User: The target is an anti-sigma factor antagonist from Planctomycetota.

Target sequence: MGPGASTALVEAVGDIDMQRSADFQRGLMEVLDRRPRQIVVDLSGVAYMDSSGVASLVKLLARVRREKIGLRLAGLTSRVRSVFEITRLDSVFDIFGSAQEALQP

Starting nanobody: QVQLQESGGGLVQAGGSLRLSCAVSGIIFSEAIMYWYRQAPGKQRELVAIIINDIIRIYADSAKGRFTISRDNTKNTVYLQMDNLKPEDTAVYYCNAKDPDGSYWGQGTQVTVSS

Predicted starting complex, target first:
């Protein structure tokens, strides 16, 4: 996918904890390296995310802001949303109820 | 020696489905990132989908909603399920594996979608 031409959809499934966060971050960096216009991260399959998973998303946010790439998160489950609310990251990210909604212009 | 062998291609009517397979040997499959690319006649090779272990699936615009990438680590095989096929999906489909030591390509499998 190239800049200005496409939206990349990243689907994540399962818990994103310390053992899985490296693969999650690697996936996010793979998408960034292809320079899409926008990235949608579908988290509807993620029941739990710890601080390492959150850190991966914060690093992604810093990169997309620097490179002027759009970033949308979608489908936060109740436990993941609670983490975002406690840390106030819900006000920092563009969050959508579903990936289908987030993929709309 | 690392080998990637695609299969499952063929001729299908528009609206039909195909499932591509790519069997991998000579690397530690569970550590490899697996990719599907395609190349239509006269066009540059383009990414279709990526799978990173069994957690992360990434799709290009042309594939989302219609194609599904998956893998079976017990069979050292990656799959591409292609539904609602269109004539513009006609291409040679290649699997690609990356591990810490390198990047490896299959020979490709032809998919032809007739109207």
């Amino acid at each position: 996918m190239g800049p200005g031409a496409s939206t990349a959809l990243v689907e994540a499934v399962g818990d994103i904890d310390m053992q899985r966060s490296a693969d999650f971050q690697r996936g996010l960096m793979e998408v960034l390296d292809r320079r899409p216009r926008q990235i949608v991260v579908d988290l509807s399959g993620v029941a739990y995310m710890d601080s390492s998973g959150v850190a991966s998303l914060v690093k992604l946010l810093a990169r997309v802001r620097r490179e002027k790439i759009g970033l949308r998160l979608a489908g936060l489950t109740s436990r993941v949303r609670s983490v975002f609310e406690i840390t106030r990251l819900d006000s920092v990210f563009d969050i959508f109820g579903s990936a289908q909604e987030a993929l709309q212009p | 020696q690392v080998q990637l062998q695609e299969s499952g291609g063929g001729l299908v009517q528009a609206g039909g489905s195909l499932r591509l397979s790519c069997a991998v040997s000579g690397i530690i499959f569970s550590e490899a990132i697996m990719y599907w690319y395609r190349q239509a006649p006269g066009k540059q090779r383009e990414l279709v989908a990526i799978i990173i272990n069994d957690i992360i699936r990434i799709y290009a615009d042309s594939a989302k909603g219609r194609f599904t990438i998956s893998r079976d680590n017990t069979k050292n095989t990656v799959y591409l399920q292609m539904d609602n096929l269109k004539p513009e999906d006609t291409a040679v489909y290649y699997c690609n594996a990356k591990d810490p030591d390198g990047s490896y390509w299959g020979q490709g499998t032809q998919v032809t979608v007739s109207s």

Reply: All structures and outcomes here are computed predictions of the binding interface, not measurements.

User: Numbering each chain sequentially, what does D54->Q + I56->N + Y59->I do in the binder?

Reply: This step is predicted to weaken binding greatly. Originally, binder D54 forms a salt bridge with target R20, I56 rests against target A12 and F24, and Y59 shares a backbone hydrogen bond with target L9. The variant cannot be placed reliably. Lost charge and hydrophobic contact may both matter, but no edit is isolated.

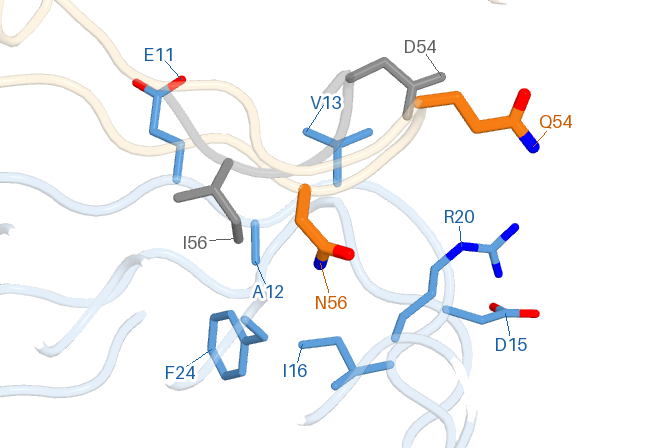
Binder edits I56->N + D54->Q near target A12, R20 and F24, with old side chains gray, new ones orange and target residues blue. Throughout, dashed lines are the polar contacts of just the one model drawn; the description keeps to bonds found in a majority of the models.

User: What about Y35->R?

Reply: It is predicted to be very harmful. The tyrosine's hydrogen bond to target E30 becomes a salt bridge, while binder Y37 loses its hydrogen bond to target R34. A complementary charge apparently cannot replace the aromatic side chain.

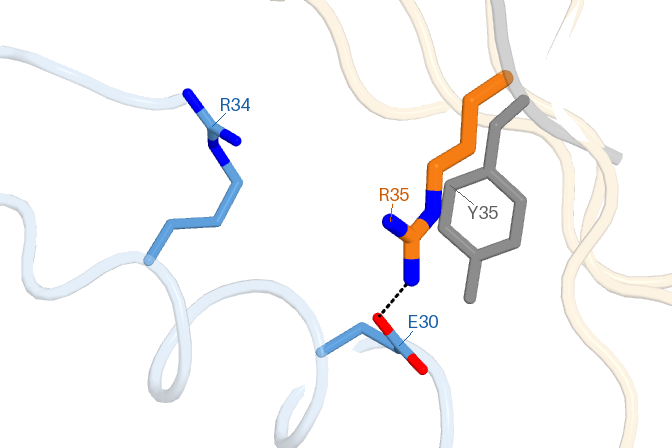
Binder edit Y35->R beside target E30 and R34.

User: And I33->R?

Reply: Predicted binding is about unchanged, so the starting design stays. Isoleucine lies against target R26. Arginine forms a salt bridge with target E30 but brings positive charge near R26, so attraction and repulsion may cancel.

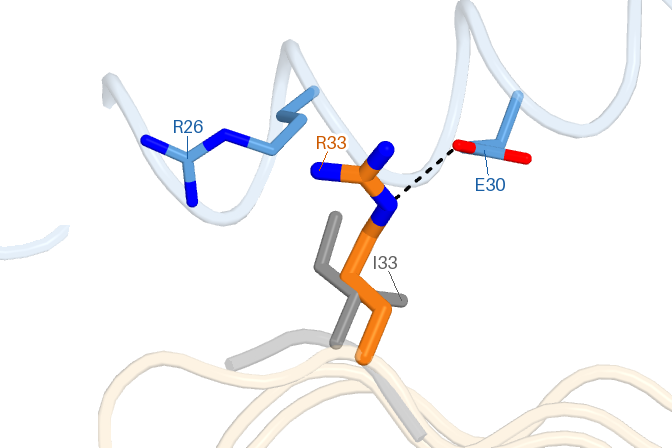
Binder edit I33->R with target R26 and E30.

User: What happens with I50->D + I56->L?

Reply: The pair is predicted to strengthen binding and becomes the best design so far. Binder I50 only grazes target E30 and R34, whereas aspartate forms a salt bridge with R34, albeit near the negative E30. Leucine keeps the contacts with target A12 and F24 and adds G27. Elsewhere, binder K64 reaches target L9 and binder Y37 loses its bond to R34. Either edit could supply the gain.

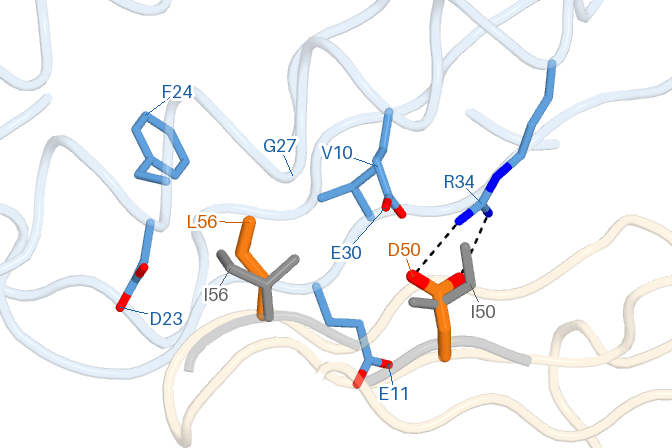
Binder edits I50->D + I56->L among target F24, G27, E30 and R34.

User: How does I58->W fare?

Reply: It is predicted to weaken binding sharply. Binder I58 nestles against target V10, G27 and V31, and with tryptophan no dependable bound arrangement emerges. The large ring probably does not fit this hydrophobic patch.

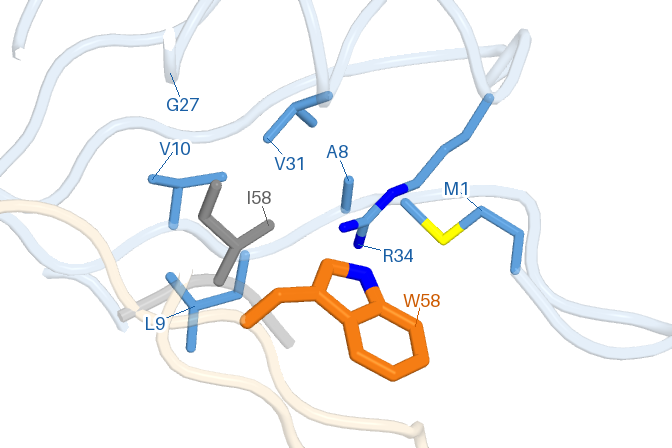
Binder edit I58->W near target V10, G27 and V31.

User: What does E31->D do?

Reply: This edit is predicted to be harmless, with no gain, and is not kept. Neither side chain at this CDR1 position makes lasting contact with the target, which likely explains the indifference.

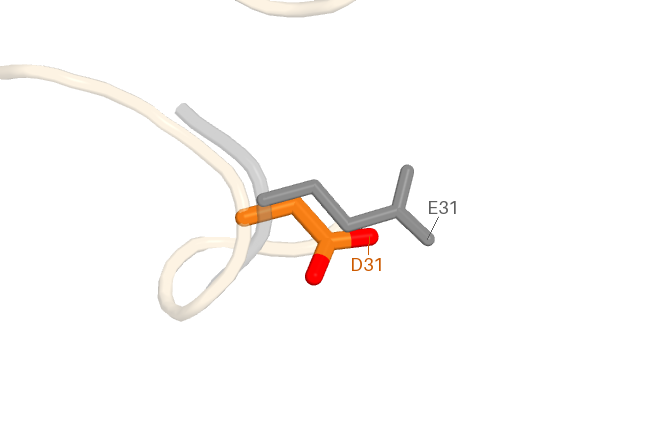
Binder edit E31->D, with no target residue close enough to draw.

User: And L56->V + R57->K?

Reply: Predicted binding stays level with the best design so far, and neither edit is kept. Valine still touches target F24 but gives up A12 and G27. Lysine preserves the backbone hydrogen bond to target E11, a bond that does not use the side chain.

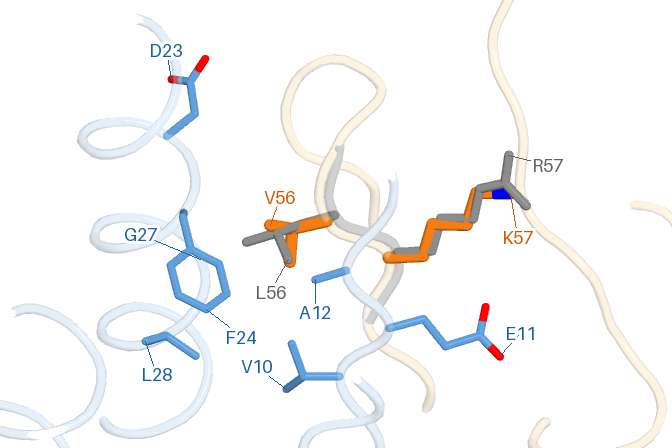
Binder edits L56->V + R57->K near target E11, A12, F24 and G27.

User: What comes of N53->G?

Reply: It is predicted to be helpful and is carried forward. Asparagine hydrogen-bonds to target D23, which glycine hardly reaches, while binder L56 gains contact with target V10. The contacts do not clearly explain the benefit; glycine's flexibility may let CDR2 settle more comfortably.

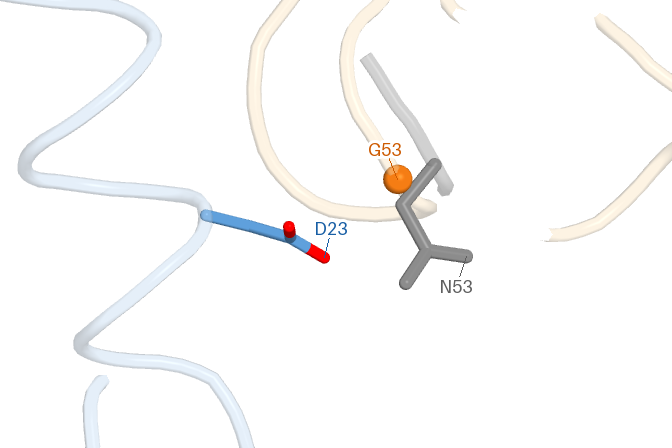
Binder edit N53->G beside target D23.

User: How about I58->R?

Reply: This step is predicted to be very harmful. Isoleucine's fit against target V10, G27 and V31 gives way to a complex that cannot be modelled with confidence. Together with the tryptophan result, this suggests the site needs a side chain that is both nonpolar and modest in size.

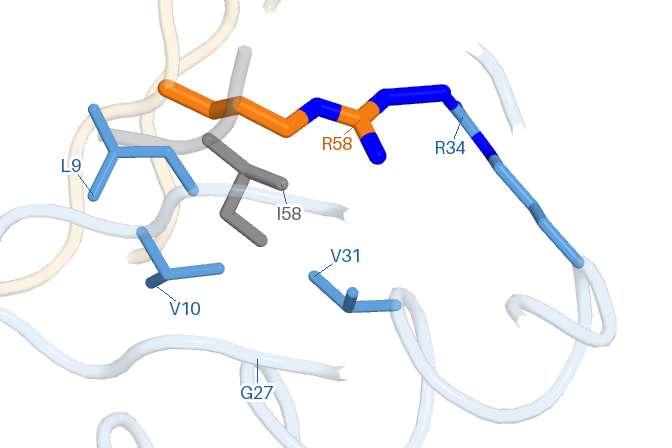
Binder edit I58->R near target V10, G27 and V31.

User: What does Y35->Q + R57->E + Y59->I do?

Reply: The combination is predicted to weaken binding greatly. Beforehand, binder Y35 hydrogen-bonds to target E30, and binder R57 and Y59 pair with the backbone of target E11 and L9. Afterward, the binder's placement is uncertain. Removing the tyrosines or putting an acid beside target E11 could each be costly.

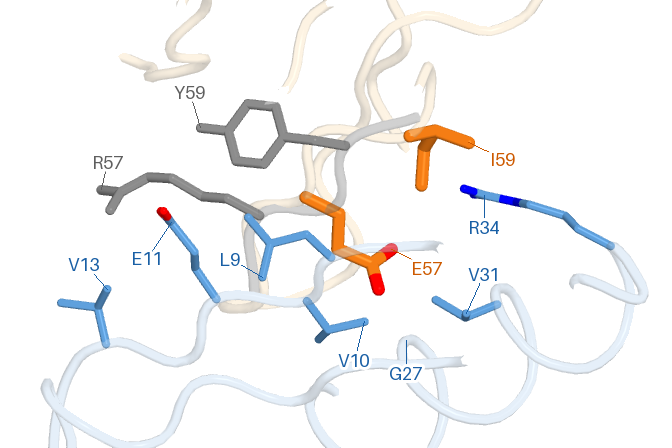
Binder edits R57->E + Y59->I, laid onto the earlier design's pose, near target L9, V10 and E11.

User: And D50->K + R57->K?

Reply: These edits are predicted to be very harmful. In the best design so far, D50 pairs with target R34 and R57 bonds to the backbone of target E11; the variant has no trustworthy placement. Since R57->K is tolerated alongside L56->V, repulsion between binder K50 and target R34 is a plausible cause, though it is not isolated.

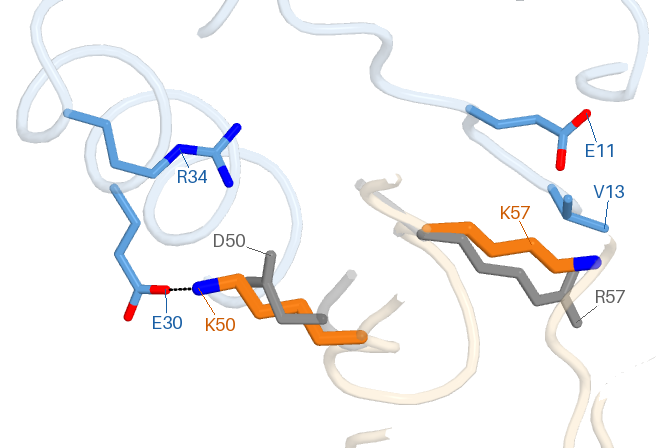
Binder edits D50->K + R57->K with target E11, E30 and R34.

User: What about I33->V + L56->V?

Reply: The pair is predicted to be harmless but no better, and is not kept. Position 33 draws back from target R26 and E30, and position 56 retains target F24 while losing V10, A12 and G27. Shifts nearby, including new contact between binder Y35 and target E30, may compensate.

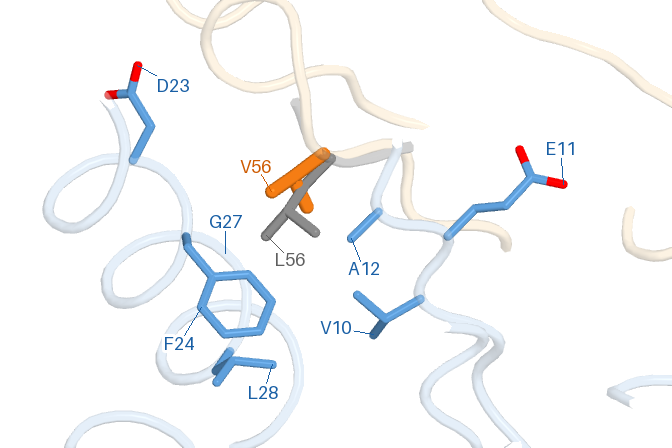
Binder edit L56->V near target V10, A12, F24 and G27.

User: How does I52->V fare?

Reply: It is predicted to strengthen binding, giving a new best design so far. Both side chains sit against target D23 and G27, so the contacts do not explain why the smaller one is preferred.

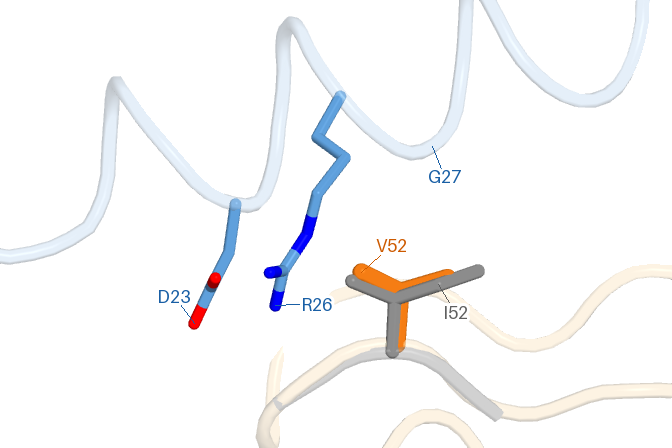
Binder edit I52->V beside target D23, R26 and G27.

User: What happens with I33->F + D50->I + I55->M?

Reply: This step is predicted to be helpful, and all three edits carry forward. Methionine keeps the backbone bond to target V13 and contacts with I16, R20 and D23, trading G14 for F24; its flexible nonpolar chain may suit that surface. Phenylalanine meets target R26 and E30, as isoleucine does.

Restoring binder I50 removes the salt bridge to target R34, but binder Y37 regains its hydrogen bond there, and binder R57 gains a salt bridge with target E11. Binder V52 and L56 lose touch with target G27 and V10, respectively. No single edit can take the credit.

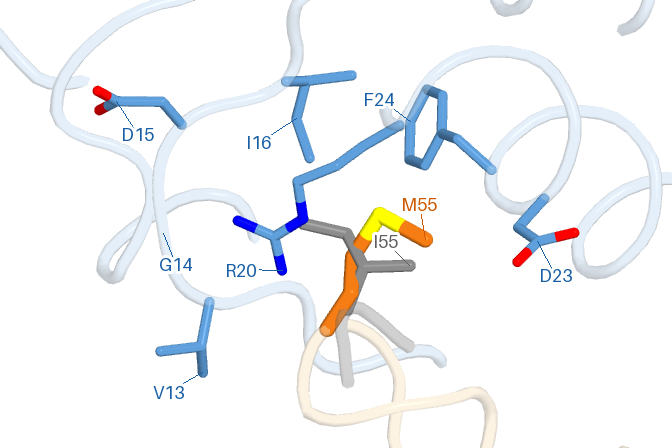
Binder edit I55->M among target V13, I16, R20, D23 and F24.

User: And Y35->V?

Reply: It is predicted to weaken binding severely. Tyrosine both leans on target E30 and hydrogen-bonds to it, while valine makes no stable target contact. Binder F33 also loses E30. Given the arginine result too, this position seems to need tyrosine's combination of ring and hydroxyl.

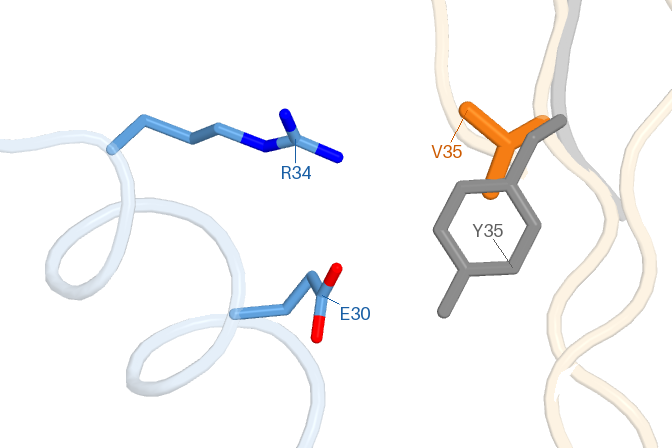
Binder edit Y35->V with target E30 and R34.

User: What does F33->I do?

Reply: The reversal is predicted to be harmless, without improvement, so F33 stays. Both residues lie against target R26 and E30. This suggests that the gain from I33->F + D50->I + I55->M owes little to phenylalanine.

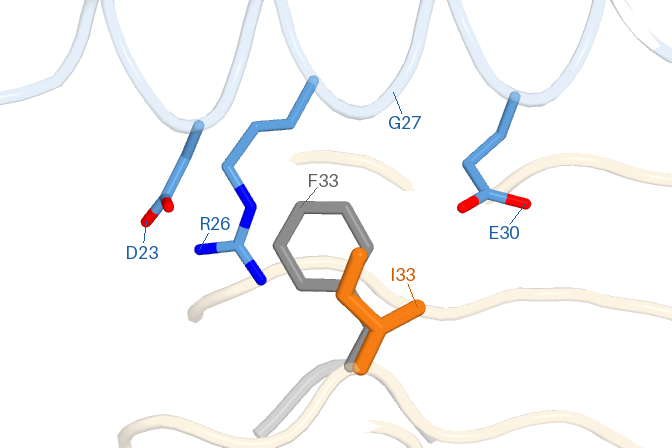
Binder edit F33->I beside target R26 and E30.

User: How about M55->Q?

Reply: This edit is predicted to be harmful. Glutamine keeps the backbone pairing with target V13 and contact with R20, and adds hydrogen bonds to the backbone of target V13 and D15. However, it loses target I16, D23 and F24, and binder D61 loses its backbone bond to target T7. Nonpolar contact appears to be worth more here than extra hydrogen bonds.

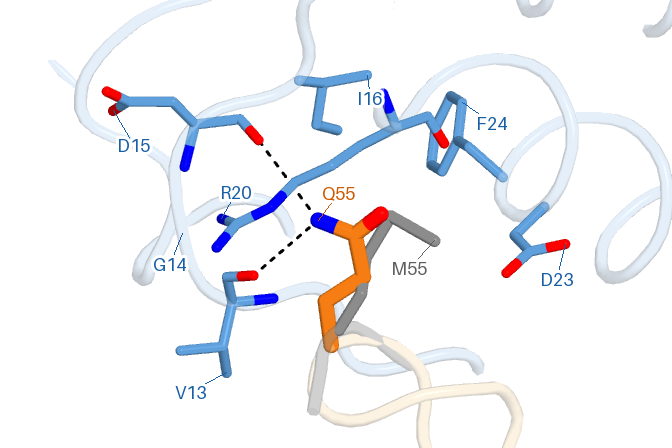
Binder edit M55->Q near target V13, D15, I16, R20 and F24.

User: And F33->D + V52->N?

Reply: Together they are predicted to weaken binding and are not kept. Aspartate replaces the ring's contacts with a salt bridge to target R26, but sits near the negative target E30. Asparagine loses valine's contact with target D23 and only brushes G27 and E30. Either polar replacement could be responsible.

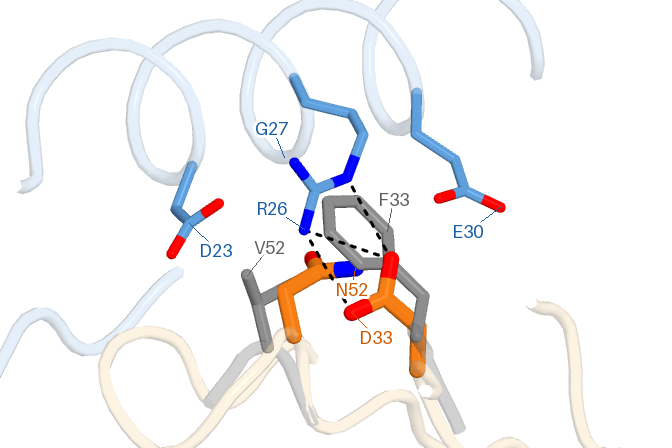
Binder edits F33->D + V52->N among target D23, R26, G27 and E30.

User: Which design is best overall?

Reply: It carries I33->F + I52->V + N53->G + I55->M + I56->L and is predicted to bind far more strongly than the starting nanobody.

Final sequence: QVQLQESGGGLVQAGGSLRLSCAVSGIIFSEAFMYWYRQAPGKQRELVAIIVGDMLRIYADSAKGRFTISRDNTKNTVYLQMDNLKPEDTAVYYCNAKDPDGSYWGQGTQVTVSS

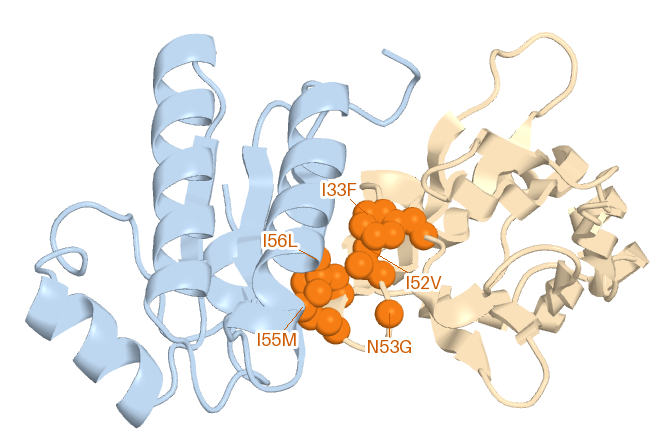
The final complex, with the target pale blue, the binder pale orange and side chains that differ from the start as orange spheres.

User: What does this target want from a binder?

Reply: The predictions favor a CDR2 that runs along the target's strand, with binder positions 55, 57 and 59 making backbone hydrogen bonds to target V13, E11 and L9. Nonpolar binder side chains cover the adjoining strand and helix: methionine at 55 against target I16 and F24, leucine or valine at 56 against F24, and isoleucine at 58 against V10, G27 and V31. Nearby, the small valine and glycine are favored at binder positions 52 and 53.

Farther along the helix, the predictions favor binder Y35 hydrogen-bonding to target E30, with binder Y37 bonding to target R34 in the best design. Binder position 33 accepts several side chains.

They disfavor bulk or charge at binder position 58, replacing Y35, glutamine at 55, and probably positive charge at 50. A new salt bridge or hydrogen bond is no assurance of a predicted gain, especially when it costs nonpolar contact or lands beside a like charge.